# Mutating a nanobody against a Desulfobacterales histidine kinase

The target is a histidine kinase from Desulfobacterales, possibly one domain of it: MKDVFTICVLDDEPIVGDRLKPELEEDGYEVEVFTDSASAIRRLDEKCFDIFITDLKMEGVDGMGFLEKVKESCKNSEVIMITGYATLESVRESFVRGAYDVIAKPFRIDEIRAAVKKARSRVRKTRG

The starting nanobody, numbered sequentially along its chain: EVQLVESGGGLVQAGGSLRLSCVASGITISGHDLAWYRQPPGNERDWVATITSRRIHYADSVKGRFTVSRDNAKNTLYLQMNSLEPEDTATYYCWDYDAEIWGQGTLVTVSS

The predicted pose of the binder on its target:
Amino acid sequence: MKDVFTICVLDDEPIVGDRLKPELEEDGYEVEVFTDSASAIRRLDEKCFDIFITDLKMEGVDGMGFLEKVKESCKNSEVIMITGYATLESVRESFVRGAYDVIAKPFRIDEIRAAVKKARSRVRKTRG
Amino acid sequence: EVQLVESGGGLVQAGGSLRLSCVASGITISGHDLAWYRQPPGNERDWVATITSRRIHYADSVKGRFTVSRDNAKNTLYLQMNSLEPEDTATYYCWDYDAEIWGQGTLVTVSS
């Protein structure tokens, strides 16, 4: 029986996933890391993750496009956006499109851990 | 007390070269994962390059033109920028993933 929360990290900057994966796994999550949106989108055909952490700016399907695909395909999932420039407009648009949170890059690991913990609580509530 | 200080920015003609430095004080950066970021005027901060103990990675937009390196004896991270284009105009920052700090930045302006 599945009791472990799953996280997808999508960021074209390889060190983001490399540093987040071990820290989040230490917190008890299962983590998959992708450095391009096409690979992450293909993975959505196979499974939904409980929490997605995605860079806003990427080549191909950008973070807003990825957010929309997640919300279409994985209605019980939460998405945390990360962005190098968190303007009021980009933050507002992310929330309008259904993002759970927006975090500025570069980020401190504890910022991500806190956001994931809060998103996990919301995912648990929607599952009943 | 603990800080990163970027330098070496300036005005350069397209096709030219610059070398940026990031000098650390109050910490030793040997063995740390370090990166260069840049923020073009009025735009988002973009990743440029990362150097770890095992690998060096570059953003596609700078691959082949920029080279990151470090000199542990001088506690300094470098970014060699060749074949500069106007699109490289930005304030450049170094970031230390282990210490979770960054500097004040150094401005690079590339004129056509």

All structures and changes in binding described here are computed predictions, not measurements.

## Trial 1: Glu100 to Trp

Problem: The binder's Glu100, in CDR3, forms a salt bridge with target Arg108 and hydrogen bonds with Arg108 and Ile109. Is it true that mutating it to Trp would leave binding unaffected?

Solution: No, predicted binding drops, and the starting design remains the template for further mutations. The variant cannot be placed reliably on the target, so its contacts are unknown. The bulky indole may fit poorly here.

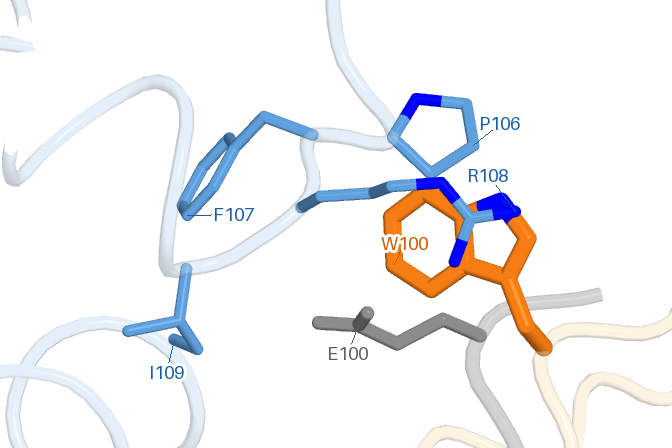
Glu100 to Trp, with the old side chain in gray, the new one in orange and target Pro106, Phe107, Arg108 and Ile109 in blue. Dashes in these pictures mark polar contacts in a single prediction; only those that persist from model to model count as bonds in the text.

## Trial 2: Thr50 to Asp

Problem: The binder's Thr50, in CDR2, rests against target Ile15. True or false: Thr50 to Asp strengthens binding.

Solution: False; predicted binding gets much weaker, and Thr50 stays. No dependable complex emerges, but burying a charge against nonpolar Ile15 is probably costly.

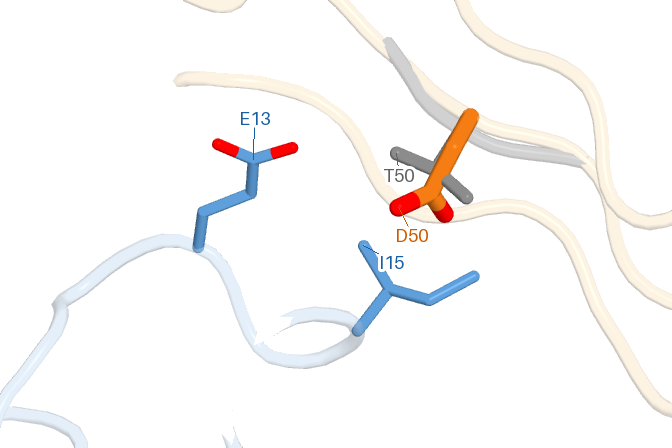
Thr50 to Asp, overlaid on the template's pose, with target Glu13 and Ile15.

## Trial 3: Tyr97 to Leu

Problem: The binder's Tyr97, in CDR3, lies against target Ile15 and Arg19, with a hydrogen bond to Glu13 and a backbone hydrogen bond to Arg19. What is Tyr97 to Leu likely to do to binding?

Solution: Likely diminish it, the prediction says, so Tyr97 stays. The variant's placement is uncertain. Leucine is hydrophobic but may be a poor substitute for a flat ring.

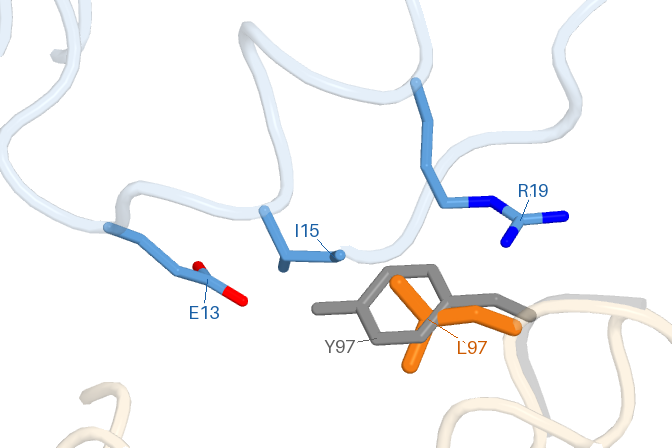
Tyr97 to Leu, with target Glu13, Ile15 and Arg19.

## Trial 4: Tyr97 to Thr

Problem: Say we replace the same Tyr97, which touches target Glu13, Ile15 and Arg19, with Thr. Gain, loss, or no real change in binding?

Solution: A large predicted loss, and the template is unchanged. There is no trustworthy structure to inspect, but threonine, smaller and more polar than leucine, probably covers even less of this patch.

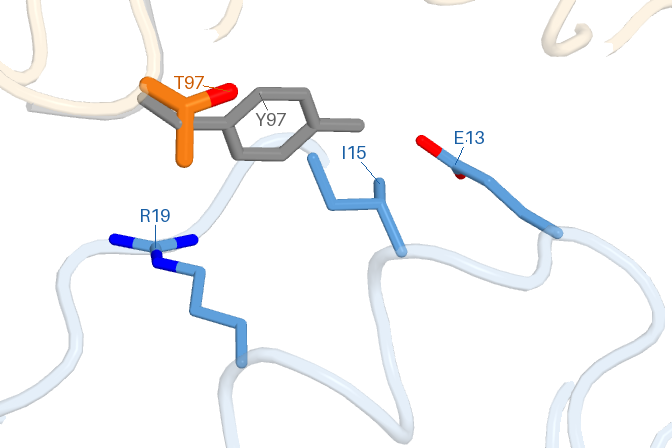
Tyr97 to Thr, with target Glu13, Ile15 and Arg19.

## Trial 5: Asp98 to Ser

Problem: The binder's Asp98, in CDR3, forms a salt bridge with target Arg19. Would the Asp98 to Ser variant bind better or worse than the template?

Solution: Neither; predicted binding is about the same, and Asp98 stays. Serine only grazes Arg19, and binder Asp33 also loses its bridge to that residue, while binder Asp46 gains contact with target Tyr85. The bridges may be worth little, or the new contact may compensate.

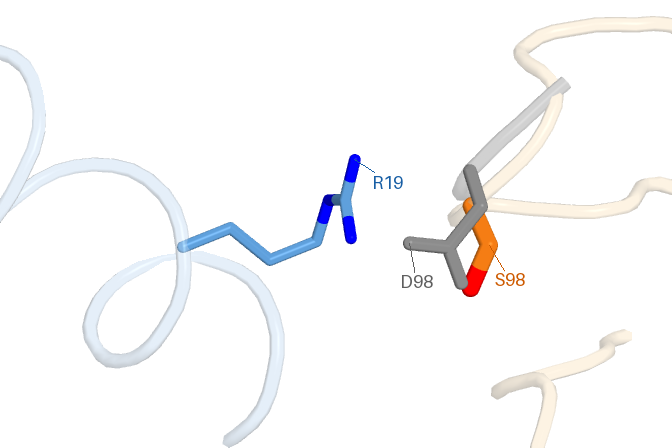
Asp98 to Ser, with target Arg19.

## Trial 6: Glu100 to Phe

Problem: The binder's Glu100 makes polar contacts with target Arg108 and Ile109. How does Glu100 to Phe look for binding?

Solution: Promising: predicted binding improves, and this variant becomes the template. Phe100 lies against target Pro106, Phe107 and Arg108. That packing apparently outweighs losing both the glutamate's polar bonds and the hydrogen bond from binder Tyr97 to target Glu13. Since Trp fares worse, ring size or shape probably matters.

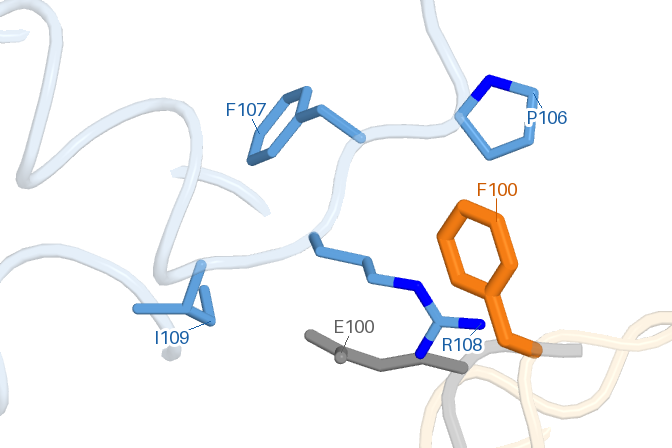
Glu100 to Phe, with target Pro106, Phe107, Arg108 and Ile109.

## Trial 7: Phe100 to Leu

Problem: The binder's Phe100 now contacts target Pro106, Phe107 and Arg108. Is it true that Phe100 to Leu would leave binding unaffected?

Solution: No, predicted binding drops sharply, so Phe100 stays. The modelled complex is too uncertain to read, but hydrophobicity alone seems insufficient. An aromatic face can stack against proline and arginine in a way leucine cannot.

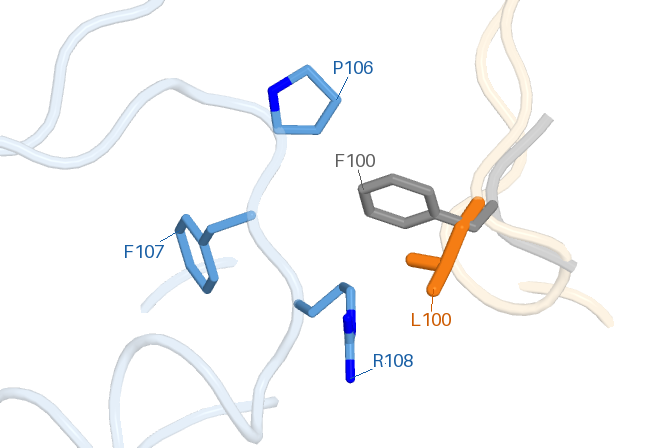
Phe100 to Leu, with target Pro106, Phe107 and Arg108.

## Trial 8: His57 to Tyr and Phe100 to Gln

Problem: The binder's His57, in CDR2, touches target Pro14, while its Phe100 covers target Pro106 through Arg108. True or false: His57 to Tyr together with Phe100 to Gln strengthens binding.

Solution: False; predicted binding gets much weaker, and neither mutation is kept. No reliable binding arrangement is found. Losing the Phe100 ring is a plausible cause, but this trial cannot separate the two mutations.

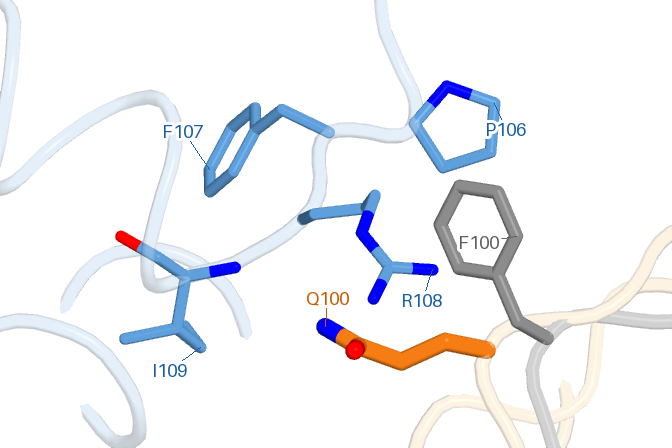
Phe100 to Gln, with target Pro106, Phe107, Arg108 and Ile109.

## Trial 9: His57 to Tyr and Tyr97 to Lys

Problem: The binder's His57 meets target Pro14, and its Tyr97 meets target Ile15 and Arg19. What are His57 to Tyr and Tyr97 to Lys together likely to do to binding?

Solution: They are predicted to diminish it greatly, so the template stands. The new contacts cannot be assigned. Lysine removes a ring and may be repelled by Arg19, though Tyr57 could share the blame.

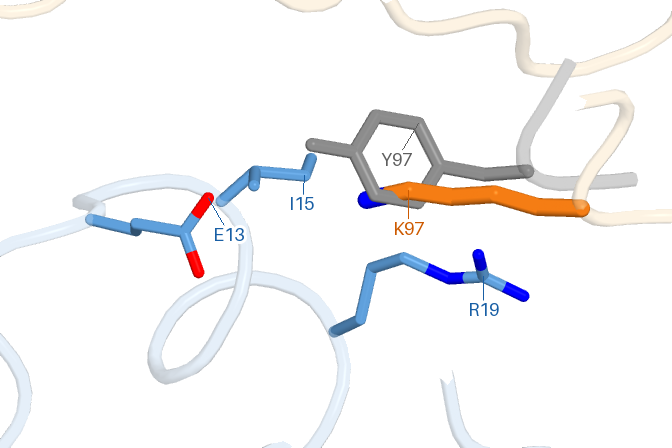
Tyr97 to Lys, with target Glu13, Ile15 and Arg19.

## Trial 10: Thr52 to Ser and His57 to Thr

Problem: In the binder's CDR2, Thr52 just brushes target Ile15, and His57 rests on target Pro14. Say we introduce Thr52 to Ser and His57 to Thr. Gain, loss, or no real change?

Solution: A large predicted gain, and both mutations enter the template. Ser52 and Thr57 keep the same partners, while binder Arg54 newly touches target Asp18. Smaller side chains may let CDR2 settle against the target's helix, although neither mutation can be credited alone.

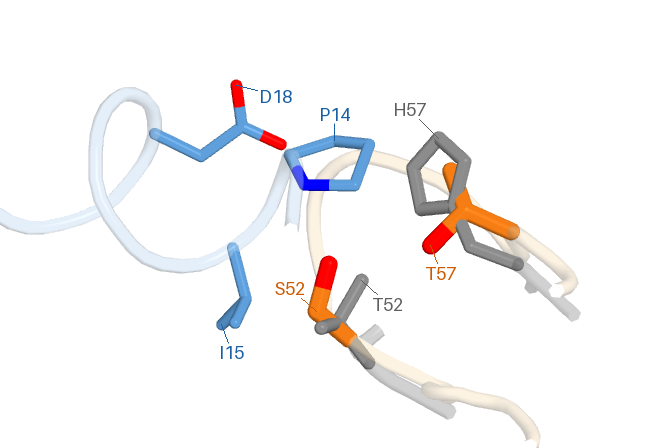
His57 to Thr and Thr52 to Ser, with target Pro14, Ile15 and Asp18.

## Trial 11: Tyr97 to Phe

Problem: The binder's Tyr97 still lies against target Ile15 and Arg19. Would the Tyr97 to Phe variant bind better or worse than the template?

Solution: Better, by prediction, and Phe97 is carried forward. It keeps both contacts and regains the backbone hydrogen bond to Arg19. With its bond to target Glu13 already gone, the tyrosine hydroxyl may be an unpaired polar group that costs more than it contributes.

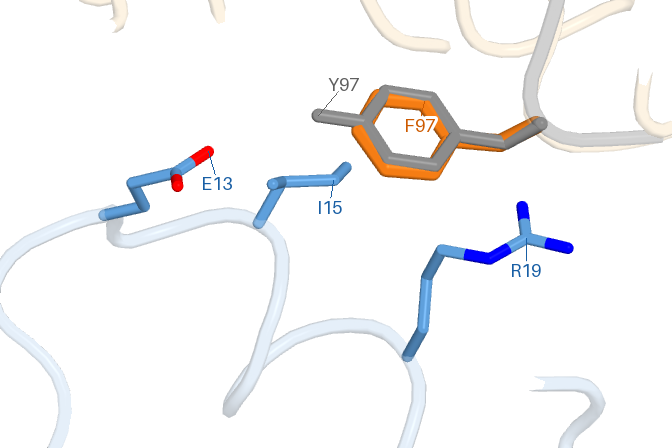
Tyr97 to Phe, with target Glu13, Ile15 and Arg19.

## Trial 12: Arg55 to Ala and Phe97 to Tyr

Problem: The binder's Arg55, in CDR2, forms a salt bridge with target Asp18, and its Phe97 contacts target Ile15 and Arg19. How does Arg55 to Ala with Phe97 to Tyr look for binding?

Solution: Poor; predicted binding deteriorates greatly, and neither is kept. Ala55 makes no lasting contact, and Tyr97 retains the packing but loses the backbone hydrogen bond to Arg19. Undoing trial 11 probably explains part of the loss, and the missing salt bridge may explain the rest.

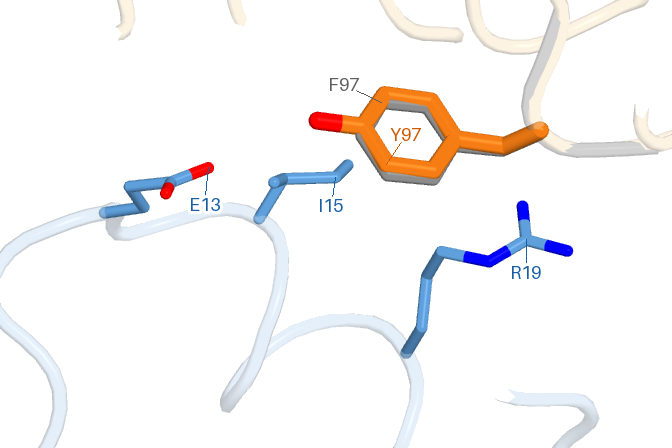
Phe97 to Tyr, with target Glu13, Ile15 and Arg19.

## Trial 13: Phe97 to Tyr and Phe100 to Gln

Problem: The binder's Phe97 sits against target Ile15 and Arg19, and its Phe100 against target Pro106 through Arg108. Is it true that Phe97 to Tyr with Phe100 to Gln would leave binding unaffected?

Solution: No, predicted binding falls steeply, so both phenylalanines stay. Tyr97 again lacks the backbone hydrogen bond, and Gln100 touches only Arg108. Binder Trp102 picks up contact with Pro106, apparently too little to compensate. Both mutations probably contribute.

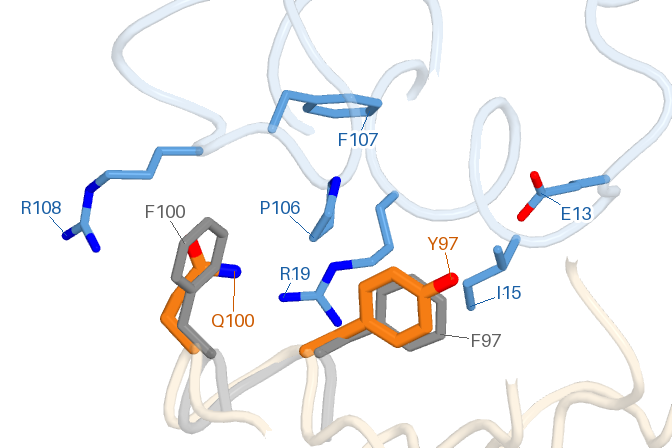
Phe97 to Tyr and Phe100 to Gln, with target Glu13, Ile15, Arg19 and Pro106 through Arg108.

## Trial 14: Thr50 to Ala

Problem: The binder's Thr50 touches target Ile15. True or false: Thr50 to Ala strengthens binding.

Solution: False; predicted binding is essentially unchanged, and Thr50 stays. Alanine still reaches Ile15, though binder Arg54 loses a salt bridge with target Asp18. Taken with trial 2, this suggests that the position can do without a hydroxyl but tolerates a negative charge poorly.

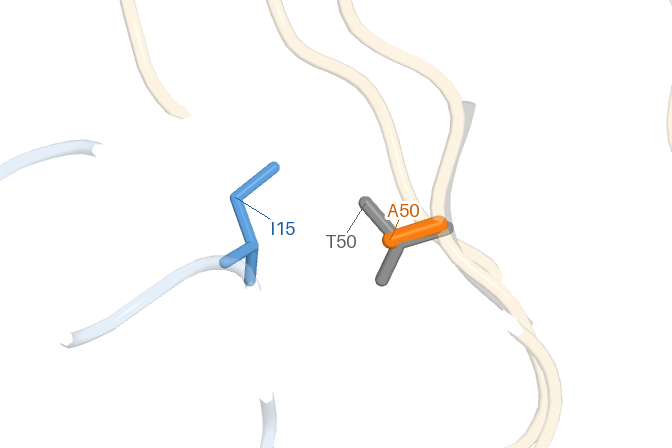
Thr50 to Ala, with target Ile15.

## Trial 15: Thr57 to Phe

Problem: The binder's Thr57 rests on target Pro14. What is Thr57 to Phe likely to do to binding?

Solution: It is expected to diminish it, so Thr57 stays. Phenylalanine still meets Pro14, but binder Arg54 no longer packs against target Asp18. A ring here may hold CDR2 away from the helix, which would also fit the results for designs carrying His or Tyr.

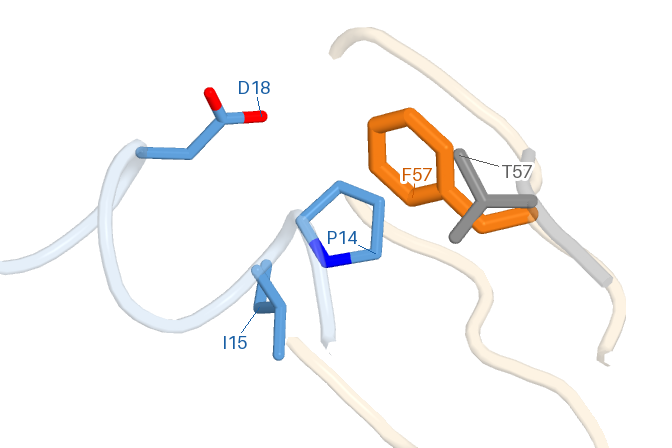
Thr57 to Phe, with target Pro14, Ile15 and Asp18.

## Trial 16: Arg55 to Thr

Problem: Say we replace the binder's Arg55, which forms a salt bridge with target Asp18, with Thr. Gain, loss, or no real change?

Solution: A large predicted loss, and Arg55 stays. The variant has no reliable placement, but short, neutral threonine cannot supply a salt bridge. This single mutation supports the inference from trial 12 that the charge pair matters.

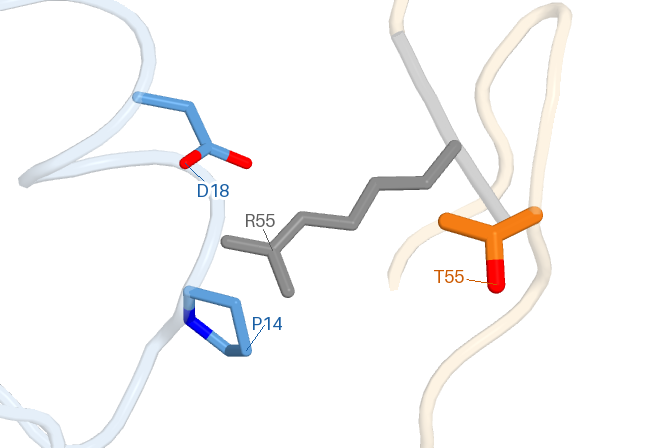
Arg55 to Thr, with target Pro14 and Asp18.

## The resulting design

The best design carries Thr52 to Ser, His57 to Thr, Tyr97 to Phe and Glu100 to Phe. It is predicted to bind far better than the starting nanobody, with a confidently modelled interface.

Its sequence: EVQLVESGGGLVQAGGSLRLSCVASGITISGHDLAWYRQPPGNERDWVATISSRRITYADSVKGRFTVSRDNAKNTLYLQMNSLEPEDTATYYCWDFDAFIWGQGTLVTVSS

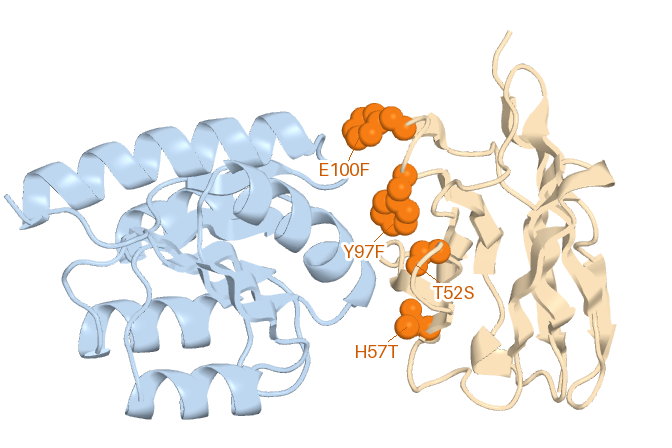
The whole final complex, with the target in pale blue, the binder in pale orange and the mutated side chains as orange spheres.

## What this target wants from a binder

The predictions favor phenylalanine at two binder positions in CDR3: 97, against Ile15 and Arg19 on the target's helix, and 100, against the target's loop from Pro106 to Arg108. In CDR2 they favor Arg55 opposite target Asp18, a small uncharged residue at 50 against target Ile15, and compact Thr57 against target Pro14, introduced together with Ser52.

Binder Tyr37, Glu44, Arg45, Trp47 and Trp95 also touch the target, but their importance is untested. Salt bridges appear unequal in value, since binder Asp98 can become Ser with little predicted effect.

The predictions argue against Asp at binder position 50, a bulky ring at 57, a short neutral residue at 55, a nonaromatic residue at 97, and replacing Phe100 with Leu, Gln or the larger Trp.